Scientist: What surface does the binder cover on this target, a GAF domain-containing protein from Euteleostomi?

Target: MRYQMEKTLHKVLQRIALLIQADRCSYFVFRSRNGVPELSTVLFDVTHNSPFDKNLVNPNVEIVYPTDMGIVGYTVHSKKPQTVADVKKDSHFSDFVDKQTKYTTKCMLTAPVMNGKEPIGVIAALNKQGASEFSKSDVDVSVFNILHM

Starting minibinder: MTEEEERERDDRIFERMKRQVEEWRRLGEENGDEDLIHRVKVISNFASFAKSPNYSLETRRRIKRRLARFMRDARRVVEELKRRR

The predicted pose of the binder on its target:
């Protein structure tokens, strides 16, 4: 079935967005090409109600970059969830994606998606509705939903 | 040179790299070379990420070194395409 993995991830992102009250969630795939590990946007701007067709990124417009960039890149290397209360103070944050999408990220929660001990991607939640940062409970909810997808 | 002036110089360097690889993107598109098109996309995005005000000068220096390698690799692909003509 075409896009079976992406459709499963989309449902997980919608559930996470609802449960932790994230403004939006995205999924980045980890891959190697030409001997270089990279991250690429696969699902973008997922909300509780957003349709899969809208959130699936066309490869022609994907954002591809090396894994040592951004909070998402740091999450891949650490293999652990991250919360960033203020991205303007985080040494890994780059506003490149925000500028491309005309969106302002203030706080983030990221969590690696693992296949065994190896990362295969990263889920990112952007901006907590009604609060200035994501909580430890939000991390636990996100990790639980990733593990049981 | 102040830290701000050095960052502005570095940002200009990154923008020059992005402009240079845009010619290579067109060459890749004209020849159906998906590998070259991808390499250009990565360089352009990497150079844009590097302009983050959150990055230290040491981080920017590391990024410049890595970008130089990506540029050299892409240039070899470009040179091979031109020789086929």
């Amino acid at each position: 079935m075409r896009y079976q993995m992406e459709k499963t991830l989309h449902k997980v992102l919608q559930r996470i967005a609802l449960l932790i009250q994230a403004d939006r969630c995205s999924y980045f795939v980890f891959r190697s090409r030409n001997g270089v590990p990279e991250l690429s946007t696969v699902l973008f701007d997922v909300t509780h109600n957003s349709p899969f067709d809208k959130n699936l990124v066309n490869p022609n417009v994907e954002i591809v970059y090396p894994t040592d960039m951004g909070i998402v890149g740091y999450t891949v290397h650490s293999k652990k969830p991250q919360t960033v209360a203020d991205v303007k103070k985080d040494s890994h944050f780059s506003d490149f994606v925000d500028k491309q999408t005309k969106y302002t990220t203030k706080c983030m929660l990221t969590a690696p998606v693992m296949n065994g001990k190896e990362p295969i991607g990263v889920i990112a939640a952007l901006n907590k509705q009604g609060a200035s940062e994501f909580s430890k409970s939000d991390v636990d909810v996100s990790v639980f939903n990733i593990l049981h997808m | 040179m102040t830290e701000e002036e050095e960052r502005e110089r570095d940002d200009r360097i990154f923008e020059r790299m992005k402009r240079q690889v845009e010619e290579w993107r067109r060459l890749g598109e004209e020849n159906g070379d998906e590998d070259l098109i991808h390499r250009v996309k990565v360089i352009s995005n990497f150079a844009s990420f590097a302009k983050s005000p959150n990055y230290s000068l040491e981080t920017r220096r590391r990024i410049k070194r890595r970008l130089a390698r990506f540029m050299r690799d892409a240039r070899r692909v470009v040179e091979e395409l031109k020789r086929r003509r």

Colleague: Mostly loops. Target V64, Y65, P66 and M69 form a hydrophobic patch with nearby F96, bordered by charged R33, E38, E62 and D68. The binder meets it with its second and third helices and the loop between them. Every structure and outcome here comes from prediction, not laboratory measurement.

Scientist: Take D35E/R39D/F49L. Binder D35 and R39 contact target N34, while F49 lies against target Y65, M69, S94 and F96.

Colleague: The modelled interaction gets much weaker. E35 adds a salt bridge to target R33, but D39 loses contact and L49 keeps only target M69. Leucine probably cannot fill the ring's space.

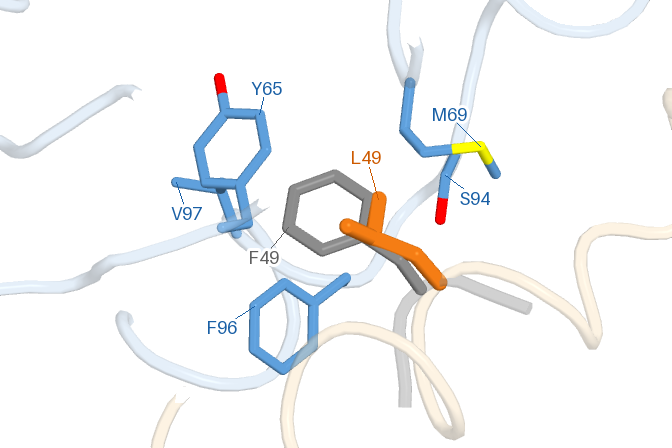
Binder F49L beside target Y65, M69, S94, F96 and V97, with the old side chain gray, the new orange and target residues blue. Each close-up shows one of several predicted models, with close polar atoms joined by dashes; only those that persist from model to model count as bonds in the text.

Scientist: And S48N/P53L? Binder S48 rests on target F96, and P53 grazes target D95.

Colleague: It ranks far lower. N48 still meets target F96, L53 has no lasting partner, and the second helix loses packing on target V64 and P66. Extra bulk or a loosened loop may unseat it.

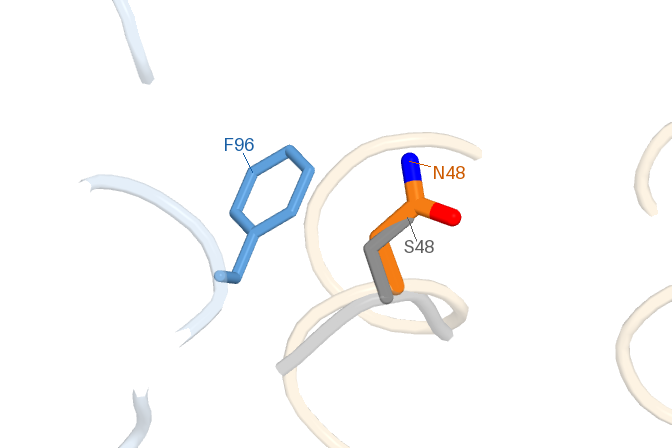
Binder S48N near target F96.

Scientist: What about E34D/S48G, changing that same serine and a glutamate that brushes target R33?

Colleague: This outperforms the start in silico and becomes the parent sequence. D34 still brushes target R33, and G48 only skims target S94 and F96. Removing the side chain may let the helix settle, though either mutation could be responsible.

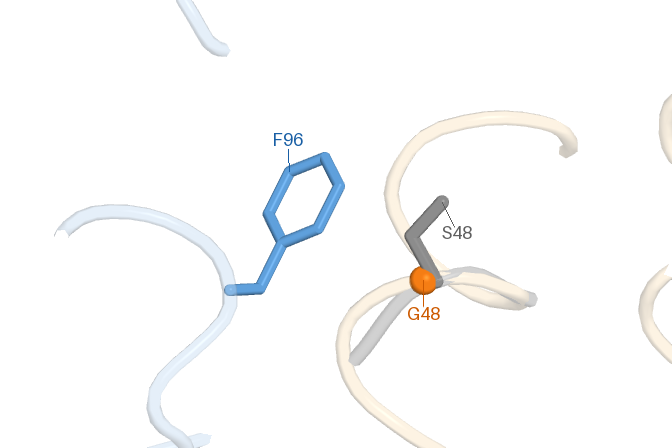
Binder S48G near target F96.

Scientist: K41N/G48V/S52V? Binder K41 touches target V64, pairs with E62 and hydrogen-bonds to the P59 backbone. G48 skims target S94 and F96; S52 bonds to the target's F93 backbone.

Colleague: It is expected to be a far weaker binder, with no reliable placement. Asparagine lacks lysine's reach and charge, while the valines may crowd position 48 and cannot replace serine's hydroxyl.

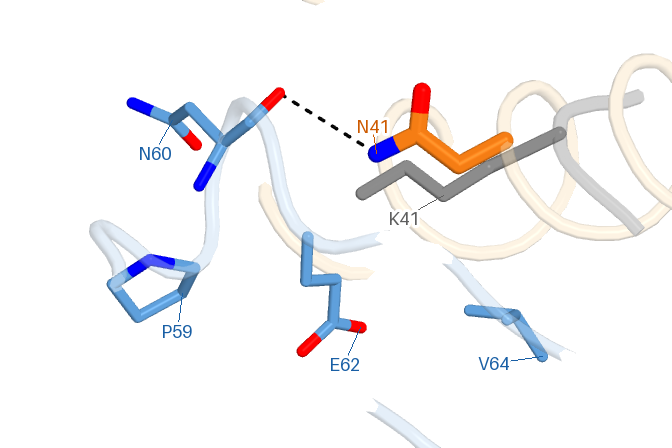
Binder K41N with target P59, N60, E62 and V64.

Scientist: How does N45R/R62Q fare? Binder N45 bonds to the target's V64 backbone and touches F96; R62 forms a salt bridge with target D68.

Colleague: The pair is predicted to be severely damaging, leaving the binding mode uncertain. Arginine may be too long for asparagine's place, and glutamine removes a complementary charge.

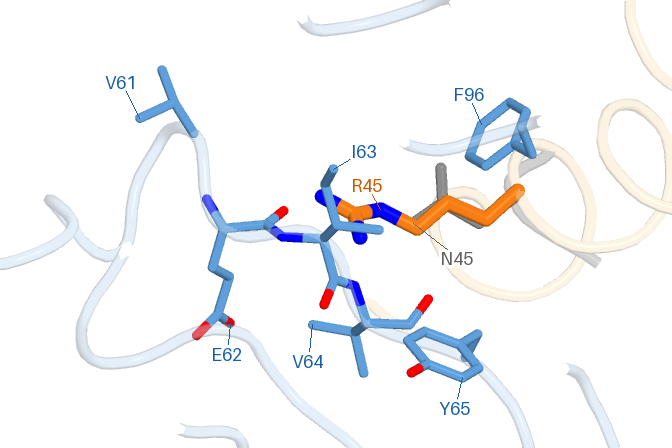
Binder N45R, overlaid on the earlier pose, near target V64, Y65 and F96.

Scientist: Consider F49M/R62Q/I63V. Binder F49 now also reaches target V97, R62 pairs with target D68, and I63 leans on target M69.

Colleague: That underperforms badly in silico, and no dependable complex emerges. Flexible methionine and shorter valine probably cover the hydrophobic patch less well, on top of the lost charge.

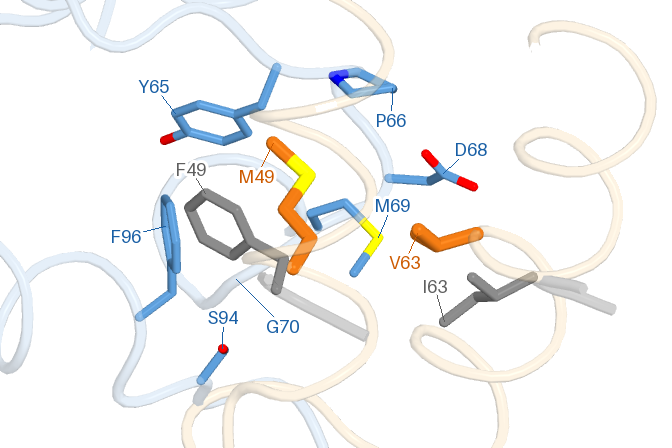
Binder F49M and I63V, overlaid on the earlier pose, around target Y65, M69 and F96.

Scientist: R39W/N45D/F49L changes the binder's contacts with target N34, the V64 backbone and the hydrophobic patch. What happens?

Colleague: It ranks far below the parent sequence, without a convincing pose. Aspartate cannot donate a hydrogen bond as asparagine does, which may compound the loss of the ring at 49.

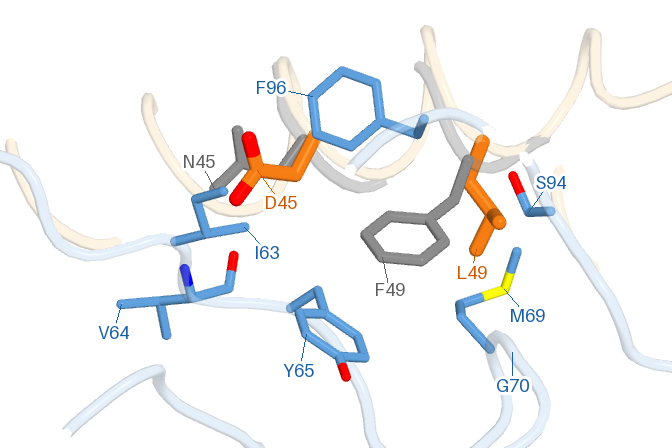
Binder F49L and N45D, overlaid on the earlier pose, near target V64, M69 and F96.

Scientist: And R39V/N45I/F70D? Binder R39 touches target N34, N45 bonds to target V64, and F70 covers target V36 and P66.

Colleague: Predicted binding weakens sharply, and the binder's position is unresolved. Isoleucine has no side-chain hydrogen bond to offer, and aspartate likely suits those nonpolar neighbours poorly.

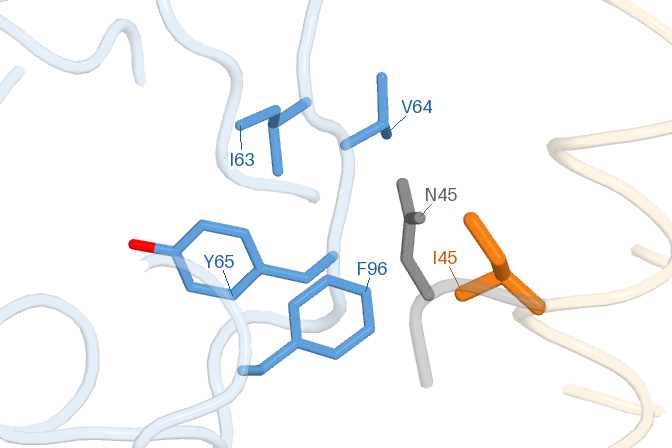
Binder N45I beside target I63, V64, Y65 and F96.

Scientist: What of F46Y/R62E/F70Q? Binder F46 sits on target P66 and M69, R62 pairs with target D68, and F70 covers target V36 and P66.

Colleague: This design ranks lower. Y46 keeps both partners, but E62 and Q70 make no consistent contact. Those losses seem the likelier cause, especially with an acid facing target D68.

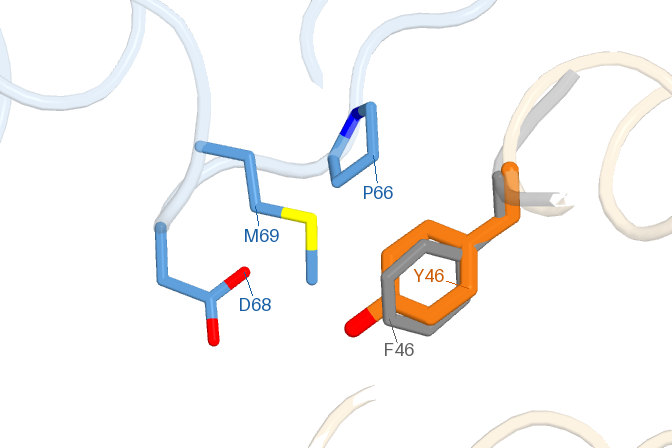
Binder F46Y with target P66, D68 and M69.

Scientist: K41L/G48V, then? It replaces the lysine spanning target P59, E62 and V64, and the glycine beside target F96.

Colleague: The modelled interaction becomes much weaker, with no trustworthy arrangement. Leucine cannot make lysine's polar bonds, and valine may crowd the helix. Both designs with G48V also change K41, so the effects are inseparable.

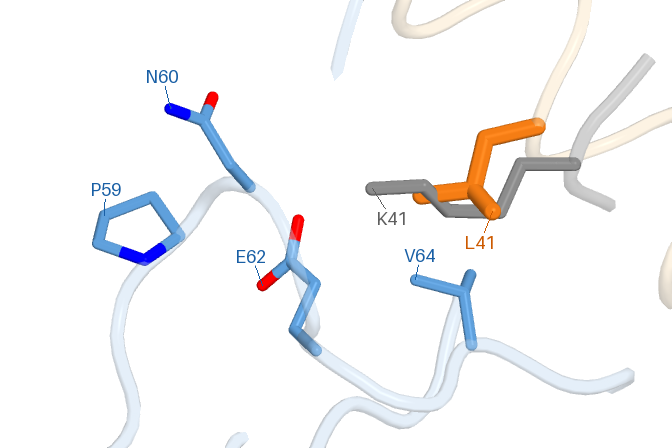
Binder K41L near target P59, N60, E62 and V64.

Scientist: How about H38D/R39Y/F49I? Binder H38 bonds to target R33 and E38 and touches V64. R39 meets target N34, and F49 occupies the hydrophobic patch.

Colleague: It falls far behind in silico, with no settled docking. Aspartate may repel target E38, and branched isoleucine is probably a poor substitute for a flat ring.

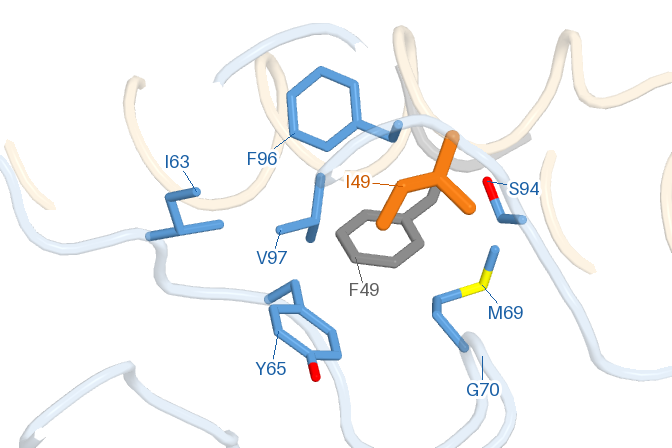
Binder F49I, overlaid on the earlier pose, among target Y65, M69, F96 and V97.

Scientist: K18Q/V40A/D73A alters one position in each binder helix, none in steady contact with the target. Does it matter?

Colleague: It is predicted to be advantageous and becomes the parent sequence. The new residues also stay off the target. Binder H38 gains packing on target E38, while Y55 and F70 shed some contacts. These shifts don't explain the gain.

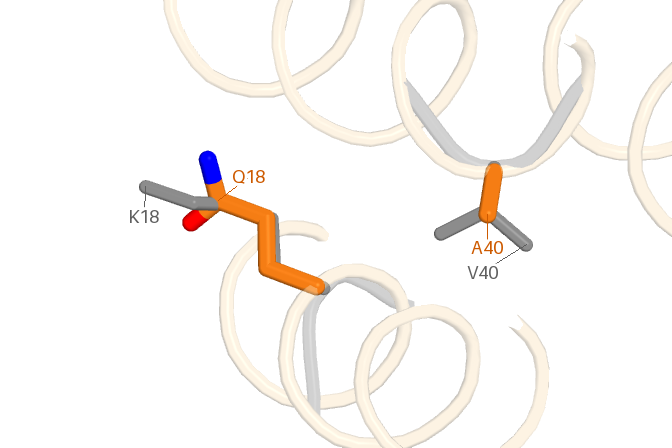
Binder K18Q and V40A, with no target residue close enough to draw.

Scientist: And E4A/R65E, also at binder positions without a regular target partner?

Colleague: The pair is predicted to be tolerated, ranking about level, so the parent sequence stays. Neither new residue engages the target, which may be why the charge changes matter little.

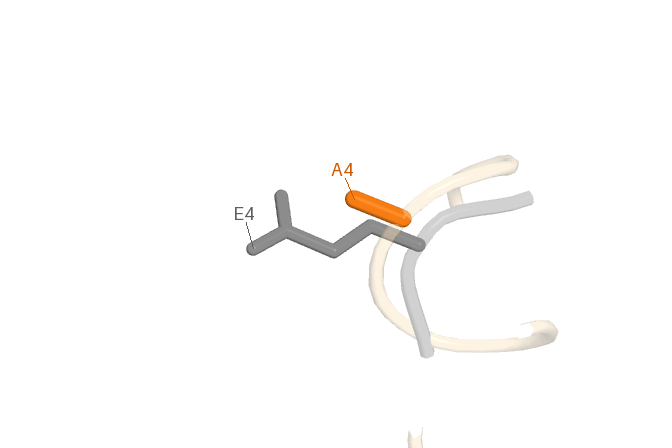
Binder E4A, with no target residue near enough to show.

Scientist: V42A/S52G/R66E? Binder V42 rests on target V64, S52 bonds to the target's F93 backbone, and R66 pairs with target D68.

Colleague: Expect a much weaker binder, docked differently. A42 moves to target D68, G52 disengages, and E66 bonds to target S94, near the like-charged D95. Reversing the charge while trimming the other anchors probably undoes the original fit.

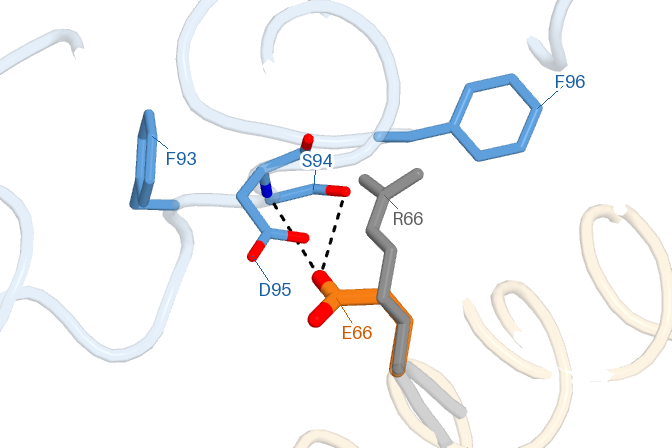
Binder R66E, with the old binder overlaid on the new pose, near target F93, S94, D95 and F96.

Scientist: Take F49L/N54L/R62Y. Besides the binder's ring on the patch and its arginine at target D68, it changes N54, which bonds to the backbone of target V87, K88 and D90.

Colleague: It ranks far lower, and its placement is unreliable. Leucine at 54 cannot make those bonds, and the ring and salt bridge go too, so all may contribute.

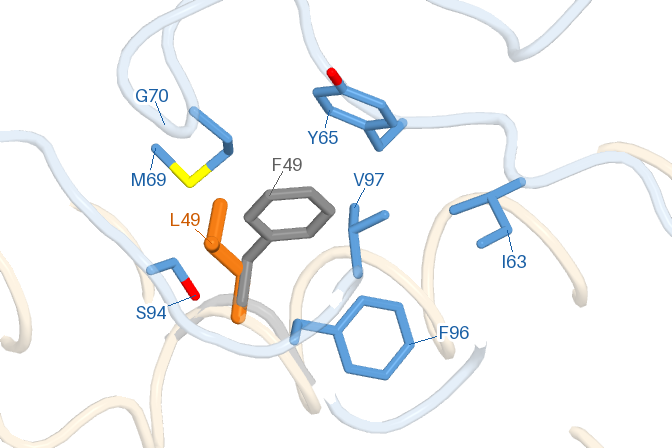
Binder F49L, overlaid on the earlier pose, near target Y65, M69, F96 and V97.

Scientist: What does F49V/R62L do to the same hydrophobic contact and the pairing with target D68?

Colleague: The prediction is heavily damaging, with no credible pose. Valine is probably too small to span the patch, and leucine offers target D68 no charge.

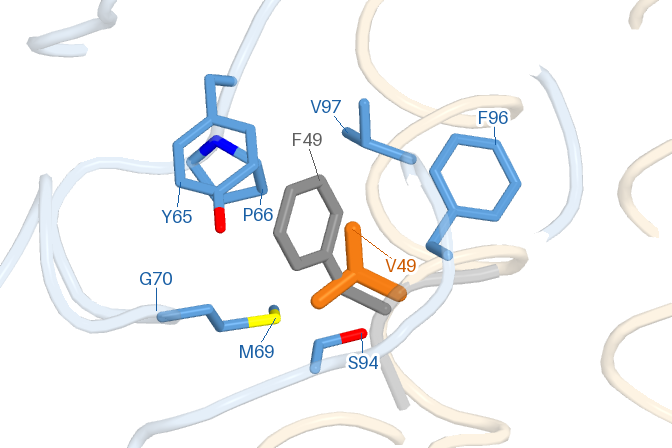
Binder F49V among target Y65, M69, S94, F96 and V97.

Scientist: D34Y/Y55F/R66H? Binder D34 brushes target R33, Y55 bonds to the target's G70 backbone and touches H92, and R66 pairs with target D68.

Colleague: It underperforms by a wide margin in silico, and the pose shifts. Y34 has no stable contact, F55 touches target H92 and S94 without the hydrogen bond, and H66 hardly reaches target D68. Losing those polar anchors may explain why binder H38 and V42 slip off target V64.

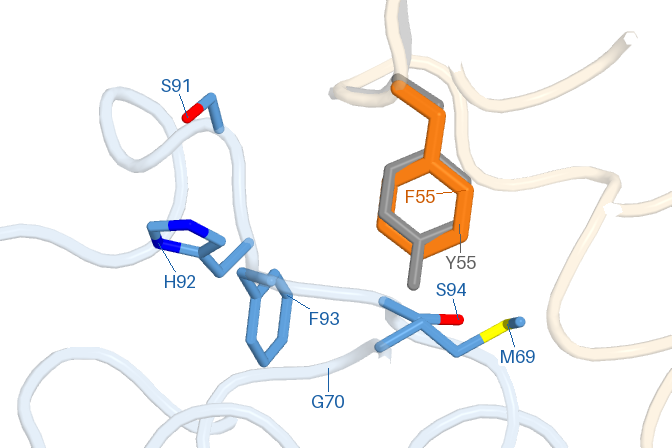
Binder Y55F near target G70, H92 and S94.

Scientist: And M17T/E30A/F46A? Binder M17 and E30 have no steady target contact, while F46 sits on target P66 and M69.

Colleague: It ranks higher and is carried forward. T17 and A30 remain off the interface, and A46 keeps both partners. Binder F49 gains target G70, R62 packs against target D68, and R66 reaches target P66. Alanine may allow a closer approach, though its effect isn't isolated.

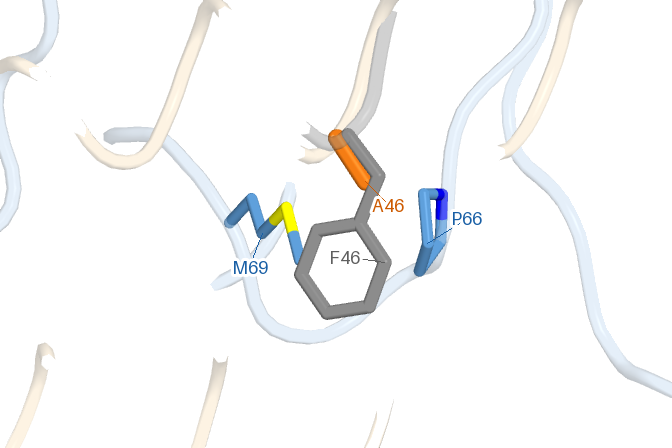
Binder F46A beside target P66 and M69.

Scientist: Which design is best overall?

Colleague: That one, carrying M17T/K18Q/E30A/E34D/V40A/F46A/S48G/D73A. It ranks far above the start, with a confidently predicted interface.

Final sequence: MTEEEERERDDRIFERTQRQVEEWRRLGEANGDDDLIHRAKVISNAAGFAKSPNYSLETRRRIKRRLARFMRAARRVVEELKRRR

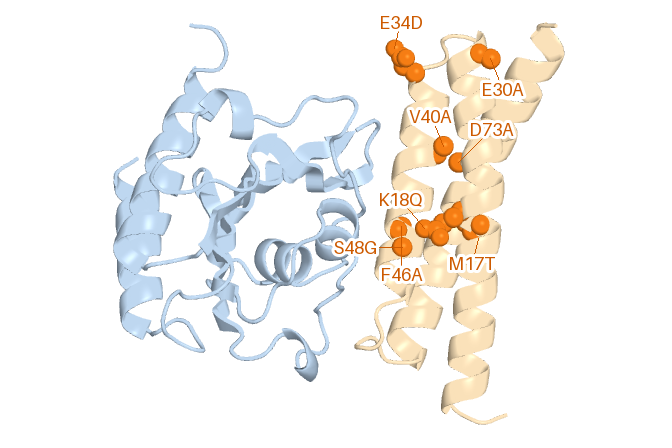
The final complex, with the target pale blue, the binder pale orange and side chains that differ from the start as orange spheres.

Scientist: So what does this target want from a binder?

Colleague: The predictions favor an aromatic F49 on the target's Y65, M69 and F96 patch, flanked by the binder's hydrophobic V42, I63 and F70. Small residues suit binder positions 46 and 48. Around this core, they favor binder K41, N45, S52, N54 and Y55 hydrogen-bonding to the target's backbone, H38 at target E38, and positive R62 and R66 at target D68.

They disfavor aliphatic replacements for F49, larger side chains at 48, removing those hydrogen-bonding groups, and acids facing target D68. Since the mutations always come in groups, these preferences remain inferences about individual positions.